Tuning a nanobody against a nucleoside phosphorylase

The starting design is a 125-residue nanobody that lies across a mostly β-stranded surface of pyrimidine/purine nucleoside phosphorylase from Geotalea uraniireducens. All structures and binding outcomes here come from computation, and none has been measured.

Target sequence: MSEFKNVTIIREANVYFNGGVTSRTIIFDSGCKKTLGVMMPGDYEFNTGSAELMEILSGDLDVLLPGADSWQTIKGGESFDVPANAAFKLKVKSLTDYCCSFLD

Starting nanobody: EVQLVESGGGLVQPGGSLRLSCAASGFTFSHYFMSWVRQAPGKGLEWIGRISPSGYTDYNPSLKSLVTISRDNSKNTLYLQMNSLRAEDTATYYCAKEKGDTIFAPPYDFDNLYWGQGTTVTVSS

Backbone model:
């Protein structure tokens, strides 16, 4: 199991889609942020301002990235990038554990 | 410059319906989540709901039965339909644009929004 040490955790949860996606915000001493979250099976859409890295710690989903012709399957241990200023769609097939980070 | 102009507010009787509109300019409307937020007199801000670029909606559970959010990307317009209005629905209603990074900021994080000027709805007999 991986871990983050010496971080600030925002106590209030981020809640999306009536609990279908939930996360906590982690703030590092550098000022960088990540979110650690869980997605229940379901269909979701999110936006980026800055480019983001979605690391899938466990689970199974399909993602439709900006400009893509087809959905891409992502499983636990894999990741995908989302470009800045873009929307991406998710079909979460099983309970999914993730970490989201900014790429820049 | 982002501009959001709400309209359609006014006086309505209890049990009535009202449709609010929000005209958007200064950004590519079809690329962003849009939100509705309200503030009753003397109360804090209350998130109503939001709608994704492609039409996925996410509502405040306590208001879900009363409201419907829609958008027309060809007209750069956001809508809020409210039904079965009650006196407690009296408030200023704000249209808002999300700043992006929606997986980092929940819809009720009001610091992640660009705000409109608001339109007032009064529910009174």
């Amino acid at each position: 199991m991986s871990e983050f040490k010496n971080v600030t955790i925002i106590r209030e949860a981020n809640v999306y889609f009536n609990g279908g996606v939930t996360s906590r915000t982690i703030i590092f001493d550098s000022g960088c942020k990540k979110t650690l979250g869980v997605m229940m099976p379901g269909d979701y859409e999110f936006n980026t301002g800055s480019a983001e890295l979605m690391e899938i710690l466990s689970g199974d989903l399909d993602v439709l990235l900006p400009g893509a012709d087809s959905w891409q399957t992502i499983k636990g241990g894999e990741s995908f990038d989302v470009p800045a200023n873009a929307a991406f769609k998710l079909k979460v097939k099983s309970l999914t554990d993730y970490c989201c980070s900014f790429l820049d | 410059e982002v501009q959001l102009v709400e309209s359609g507010g006014g006086l309505v009787q209890p049990g009535g319906s009202l449709r609010l509109s929000c005209a958007a300019s200064g950004f590519t409307f079809s690329h962003y989540f849009m939100s509705w937020v309200r503030q009753a007199p003397g109360k804090g801000l209350e998130w109503i709901g939001r709608i994704s670029p492609s039409g996925y909606t996410d509502y405040n559970p306590s208001l879900k039965s009363l409201v419907t959010i829609s958008r027309d990307n060809s007209k750069n317009t956001l809508y809020l339909q409210m039904n079965s209005l009650r006196a407690e629905d009296t408030a200023t209603y704000y249209c808002a644009k999300e700043k992006g990074d929606t997986i980092f900021a929940p819809p009720y994080d009001f610091d992640n929004l660009y705000w409109g000027q608001g339109t007032t709805v009064t529910v009174s007999s």

Numbering runs sequentially along each chain, with no antibody scheme applied. The binder's F33 in CDR1 and S52, P53, S54 and Y56 in CDR2 gather around target E45, while binder D58 meets target F17. In CDR3, D101 and T102 form backbone hydrogen bonds with target N47, and I103 rests on target F46, M54 and Y98. Binder F104 covers a patch including target K33, T35 and F102, and binder P106 through Y108 follow the target from A13 to Y16. This design is the first baseline.

In round 1, the S54Y+T102L+F104N mutant is predicted to bind far less avidly than the baseline. It cannot be placed reliably on the target, so only the old contacts offer clues. Binder S54 and T102 hydrogen-bond to target E45 and N47 respectively, and binder F104 supplies a broad nonpolar face that asparagine lacks. Any of the substitutions could be responsible, and none is kept.

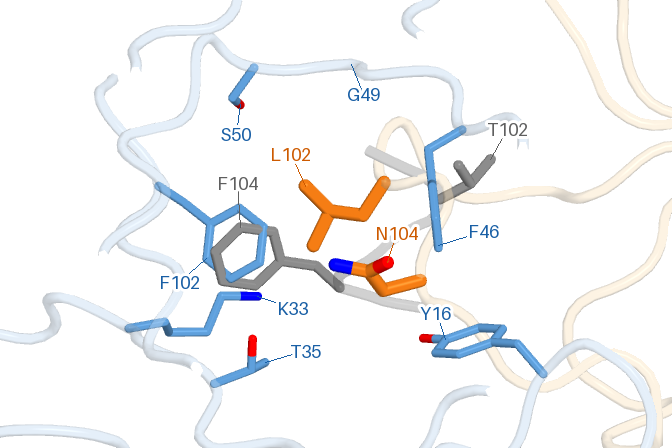
F104N and T102L near target Y16, K33, T35 and F102, with old side chains gray, new ones orange and target residues blue. In every panel, a dashed line is a polar contact in that particular model; the text follows the consensus of the predictions, so the two can differ.

The thing to know about Y56L, in round 2, is that it strengthens the predicted interaction. The tyrosine lies against target D43, Y44 and E45, whereas the leucine contacts target F17 and Y44. A compact hydrophobic side chain may suit these aromatic neighbours better than a large ring reaching toward the acids. Y56L joins the baseline.

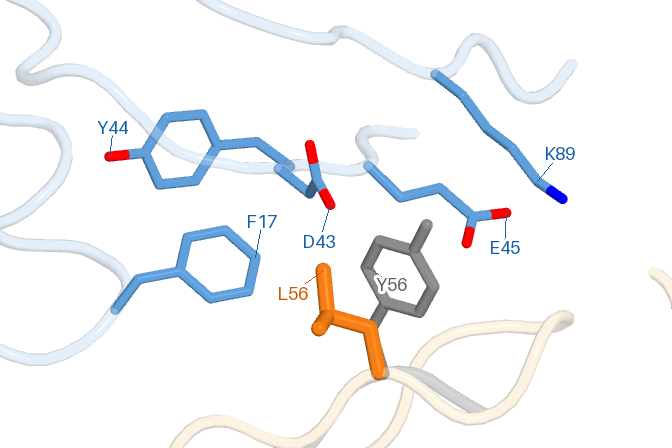
Y56L beside target F17, D43, Y44 and E45.

Introduced into the baseline in round 3, D101N+F104L+F110L produces a gain in predicted binding. Binder D101 sits near target E52, another negative charge. Neutral N101 hydrogen-bonds to that glutamate and still bonds to the backbone of target G49 and S50. Binder L104 covers less than the phenylalanine, touching target T35 and F102, and position 110 has no lasting contact before or after. Relief of charge repulsion is a plausible explanation, but the substitutions arrive together and cannot be credited separately. All three are carried forward.

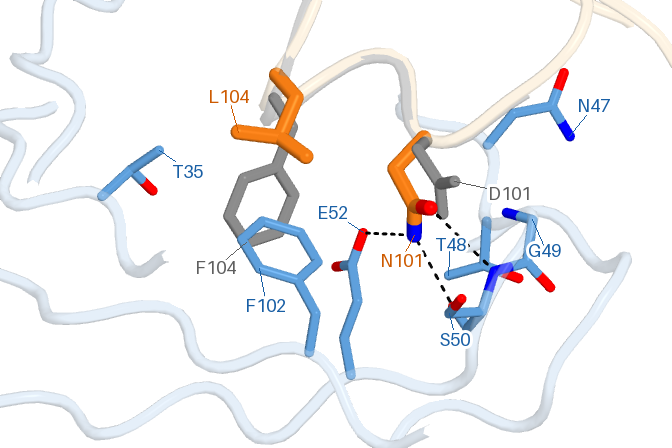
D101N and F104L among target T35, G49, S50, E52 and F102.

For S52Y in round 4, the affinity prediction is a steep decline from the baseline. The serine hydrogen-bonds to target E45. The tyrosine still touches that residue but bonds to the backbone of target F17 instead. Despite new contacts elsewhere, binder P53 leaves target E45, and binder H31 and F33 lose backbone bonds to target N47. The bulky ring seems to shift the neighbouring loops, and S52 stays.

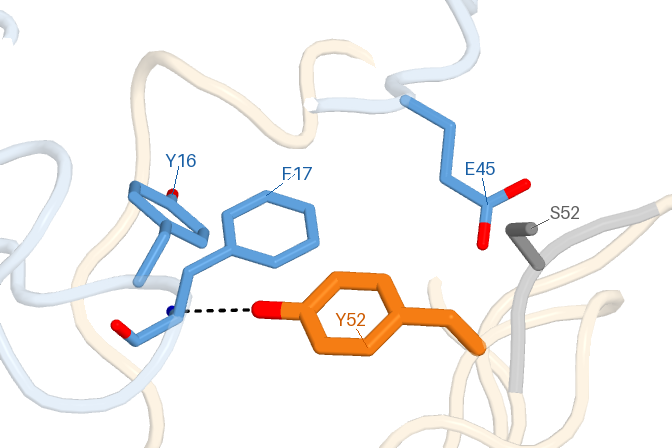
S52Y with target Y16, F17 and E45.

In round 5, K99G appears to leave the modelled binder slightly better at binding. Neither lysine nor glycine makes sustained contact with the target, so the contacts do not explain this small gain. K99G enters the baseline.

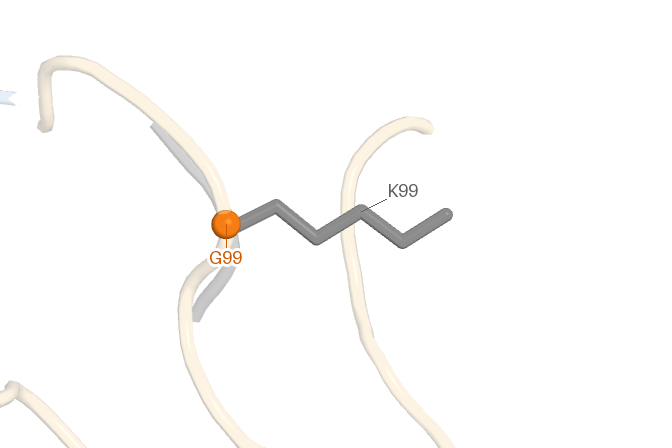
K99G, with no target residue near enough to draw.

The F33Y+G100F+L104N mutant of round 6 is expected to bind far less avidly than the baseline, and no dependable bound arrangement emerges. In the baseline, F33 lies on target E45 through N47, G100 skims target N47 through G49, and L104 rests against target K33 and F102. Added bulk at 100 or lost hydrophobic contact at 104 could hurt, but the causes cannot be separated. The set is dropped.

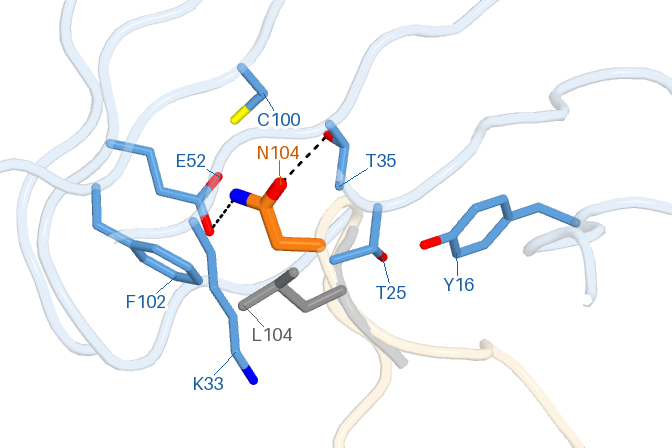
L104N near target K33, T35, C100 and F102.

What matters about P106T, in round 7, is that it greatly weakens the predicted interaction. Proline sits against target N14 and Y16, while threonine retains only N14. Binder T102 also loses its backbone bond to target Y16, and binder Y108 its bond to target V15. Proline restricts backbone rotation, so it may hold this stretch of CDR3 in shape as well as supplying contact. The baseline keeps it.

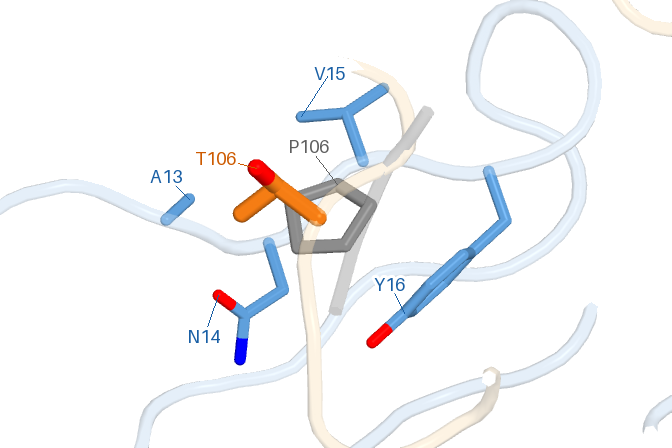
P106T alongside target A13, N14, V15 and Y16.

Placed in the baseline in round 8, G100Y+N101S+Y108K produces a large loss in computed binding. The complex is too uncertain for its contacts to be read. Serine may be too short to reproduce the bonds from binder N101 to target G49, S50 and E52, and flexible lysine may not replace those from binder Y108 to target A13 and V15. Tyrosine also adds bulk at 100. None of these is retained.

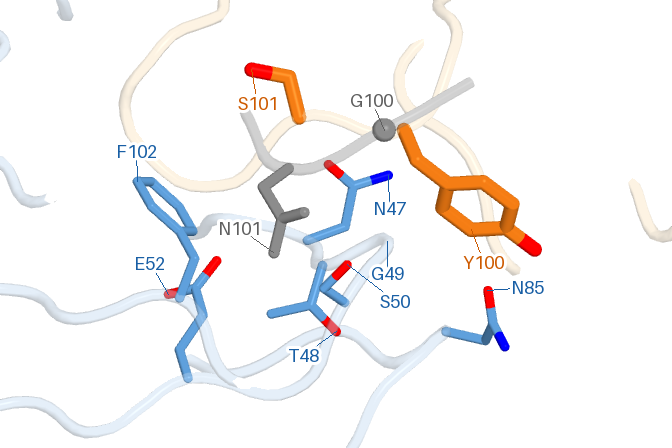
N101S and G100Y near target N47, G49, S50 and E52.

For N101Y+L104K+P106G in round 9, predicted affinity falls far below the baseline, again without a trustworthy placement. The set replaces a compact hydrogen-bonding amide with a large ring, puts a positive charge where leucine touches target K33, and removes the proline's constraint. Each is a possible liability, and the baseline is unchanged.

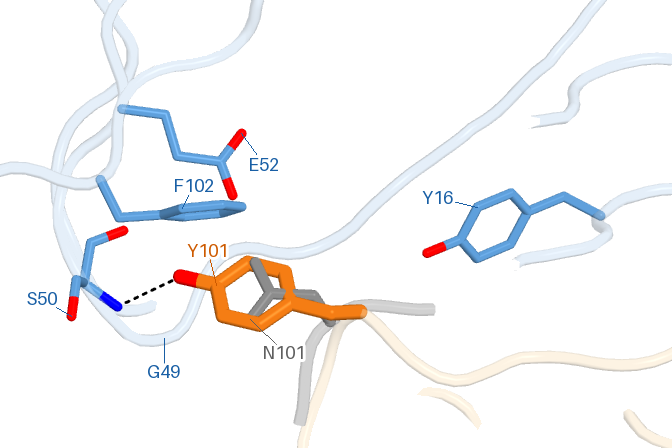
N101Y near target G49, S50, E52 and F102, with the old binder superimposed on the new pose.

In round 10, P106F appears to leave the modelled binder much worse at binding. The phenylalanine reaches target I10 and T25, and its backbone bonds to target N14, but the proline's packing against target N14 and Y16 is gone. As with threonine, binder T102 loses its bond to target Y16 and binder I103 loses contact with target C100. Extra hydrophobic surface apparently cannot make up for the proline's fit, so P106 stays.

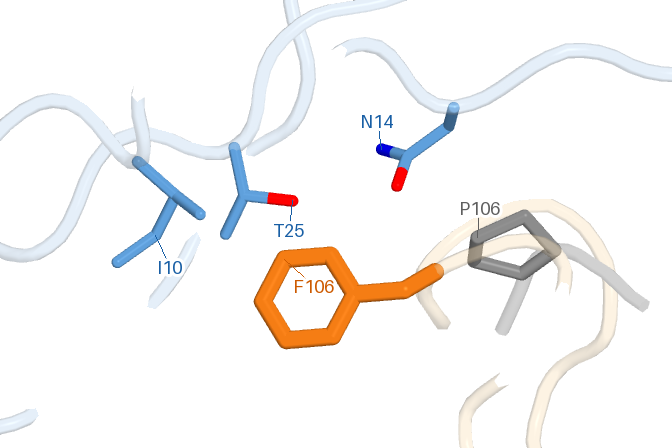
P106F with target I10, N14 and T25, the old binder overlaid on the new pose.

The P106G mutant of round 11 is predicted to bind far less avidly than the baseline. Glycine only grazes target N14 and Y16. Other contacts rearrange, with binder N101 losing its bond to target G49 and binder I103 leaving target M54. Polar, large and minimal replacements all fare badly, which suggests that proline's particular shape and rigidity matter. The substitution is discarded.

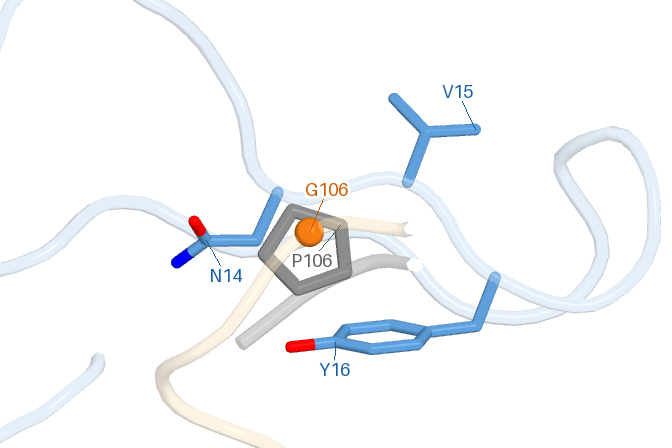
P106G beside target N14, V15 and Y16.

The point about F33Y+L56D+P106G, in round 12, is that it sharply weakens the computed interaction. Binder Y33 keeps much of the phenylalanine's contact and adds a bond to the backbone of target E45. Binder D56 gives up packing against target Y44 and brings a negative charge near target E45, while binder D58 loses hold of target F17. Binder G106 again makes only glancing contact. Since P106G is very damaging alone, the cost of the other two remains unknown. The set is not adopted.

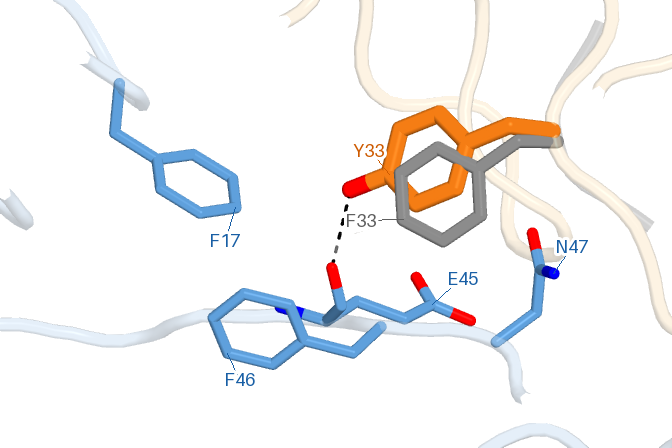
F33Y with target F17, E45, F46 and N47.

Introduced alone in round 13, G100Y produces a large loss in predicted binding. Like the glycine, the tyrosine merely brushes the target, here at K33, N47 and G49. Binder L104 loses contact with target K33, although binder Y32 and P107 gain contacts. These changes hardly explain so large a drop, and the loop may need a backbone shape that glycine adopts more easily. G100 stays in the baseline.

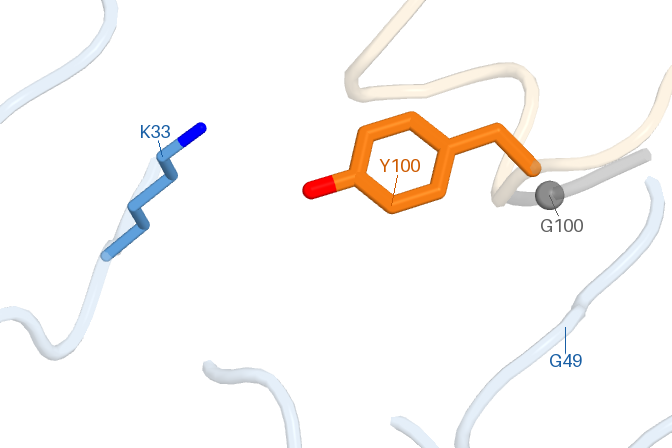
G100Y near target K33 and G49.

For S52R+L104N+Y108H in round 14, the affinity forecast is a steep decline, with no well-defined complex to inspect. Arginine might seem a natural partner for target E45, but it is much larger than the serine that bonds there. Asparagine makes binder position 104 polar, and histidine may fall short of the target backbone that binder Y108 reaches. The blame cannot be assigned, and the baseline stands.

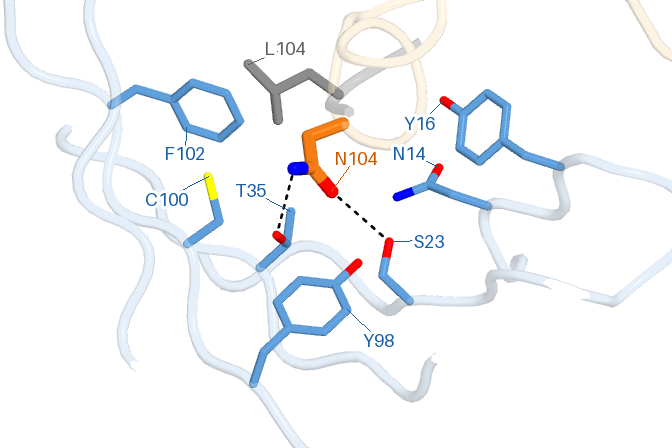
L104N among target Y16, T35, Y98, C100 and F102.

In round 15, N101V appears to leave the modelled binder much worse at binding. Valine's side chain cannot form hydrogen bonds, and the asparagine's bonds to target G49, S50 and E52 disappear. The valine instead lies against target Y16 and bonds through its backbone to target N47, while binder T102 loses its bonds to that residue's backbone. This looks like a loop slipping out of register without its polar anchor. N101 is kept.

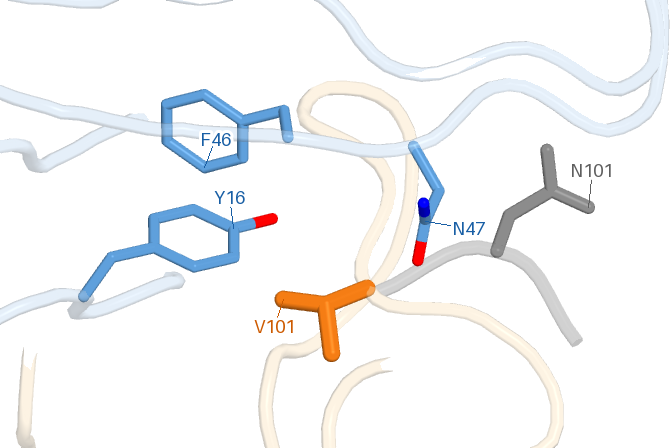
N101V with target Y16, F46 and N47, the old binder superimposed on the new pose.

The best design overall is the baseline reached in round 5, Y56L+K99G+D101N+F104L+F110L. It is predicted to bind far better than the starting design, and its interface is modelled with confidence.

Final nanobody: EVQLVESGGGLVQPGGSLRLSCAASGFTFSHYFMSWVRQAPGKGLEWIGRISPSGLTDYNPSLKSLVTISRDNSKNTLYLQMNSLRAEDTATYYCAKEGGNTILAPPYDLDNLYWGQGTTVTVSS

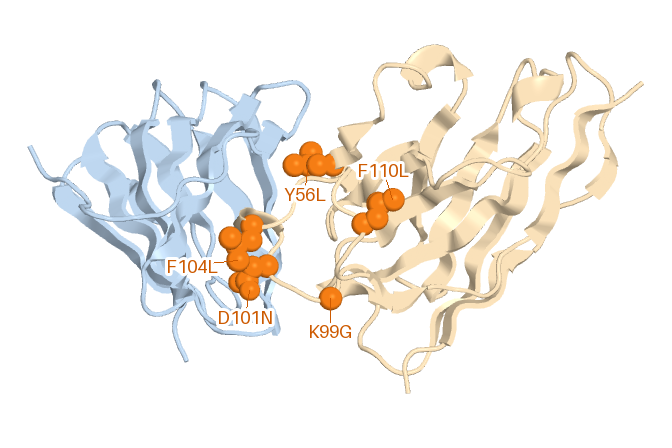
The whole final complex, with the target pale blue, the binder pale orange and side chains that differ from the start as orange spheres.

Against this target, the predictions favor a precisely shaped CDR3. Binder position 101 is best served by a neutral amide that bonds to target G49, S50 and E52, and 106 by a proline against target N14 and Y16. Glycine is preferred to tyrosine at binder position 100 and, slightly, to lysine at 99. The favored design also has T102 pairing with target N47, hydrophobic I103 and L104 around target F102, and Y108 bonding to the backbone of target A13 and V15, though none of these four is tested alone.

In the other loops, the predictions favor a small hydrogen-bonding side chain at 52, facing target E45, and a compact hydrophobic one at 56, against target Y44. Binder F33, P53, S54 and D58 supply the surrounding contacts. The clearest things to avoid in the binder are bulky rings at 52 or 100, loss of the amide at 101 and replacement of P106. On weaker evidence, from combined substitutions only, the predictions also discourage polar residues at 104 and acidic side chains beside target E45 or E52.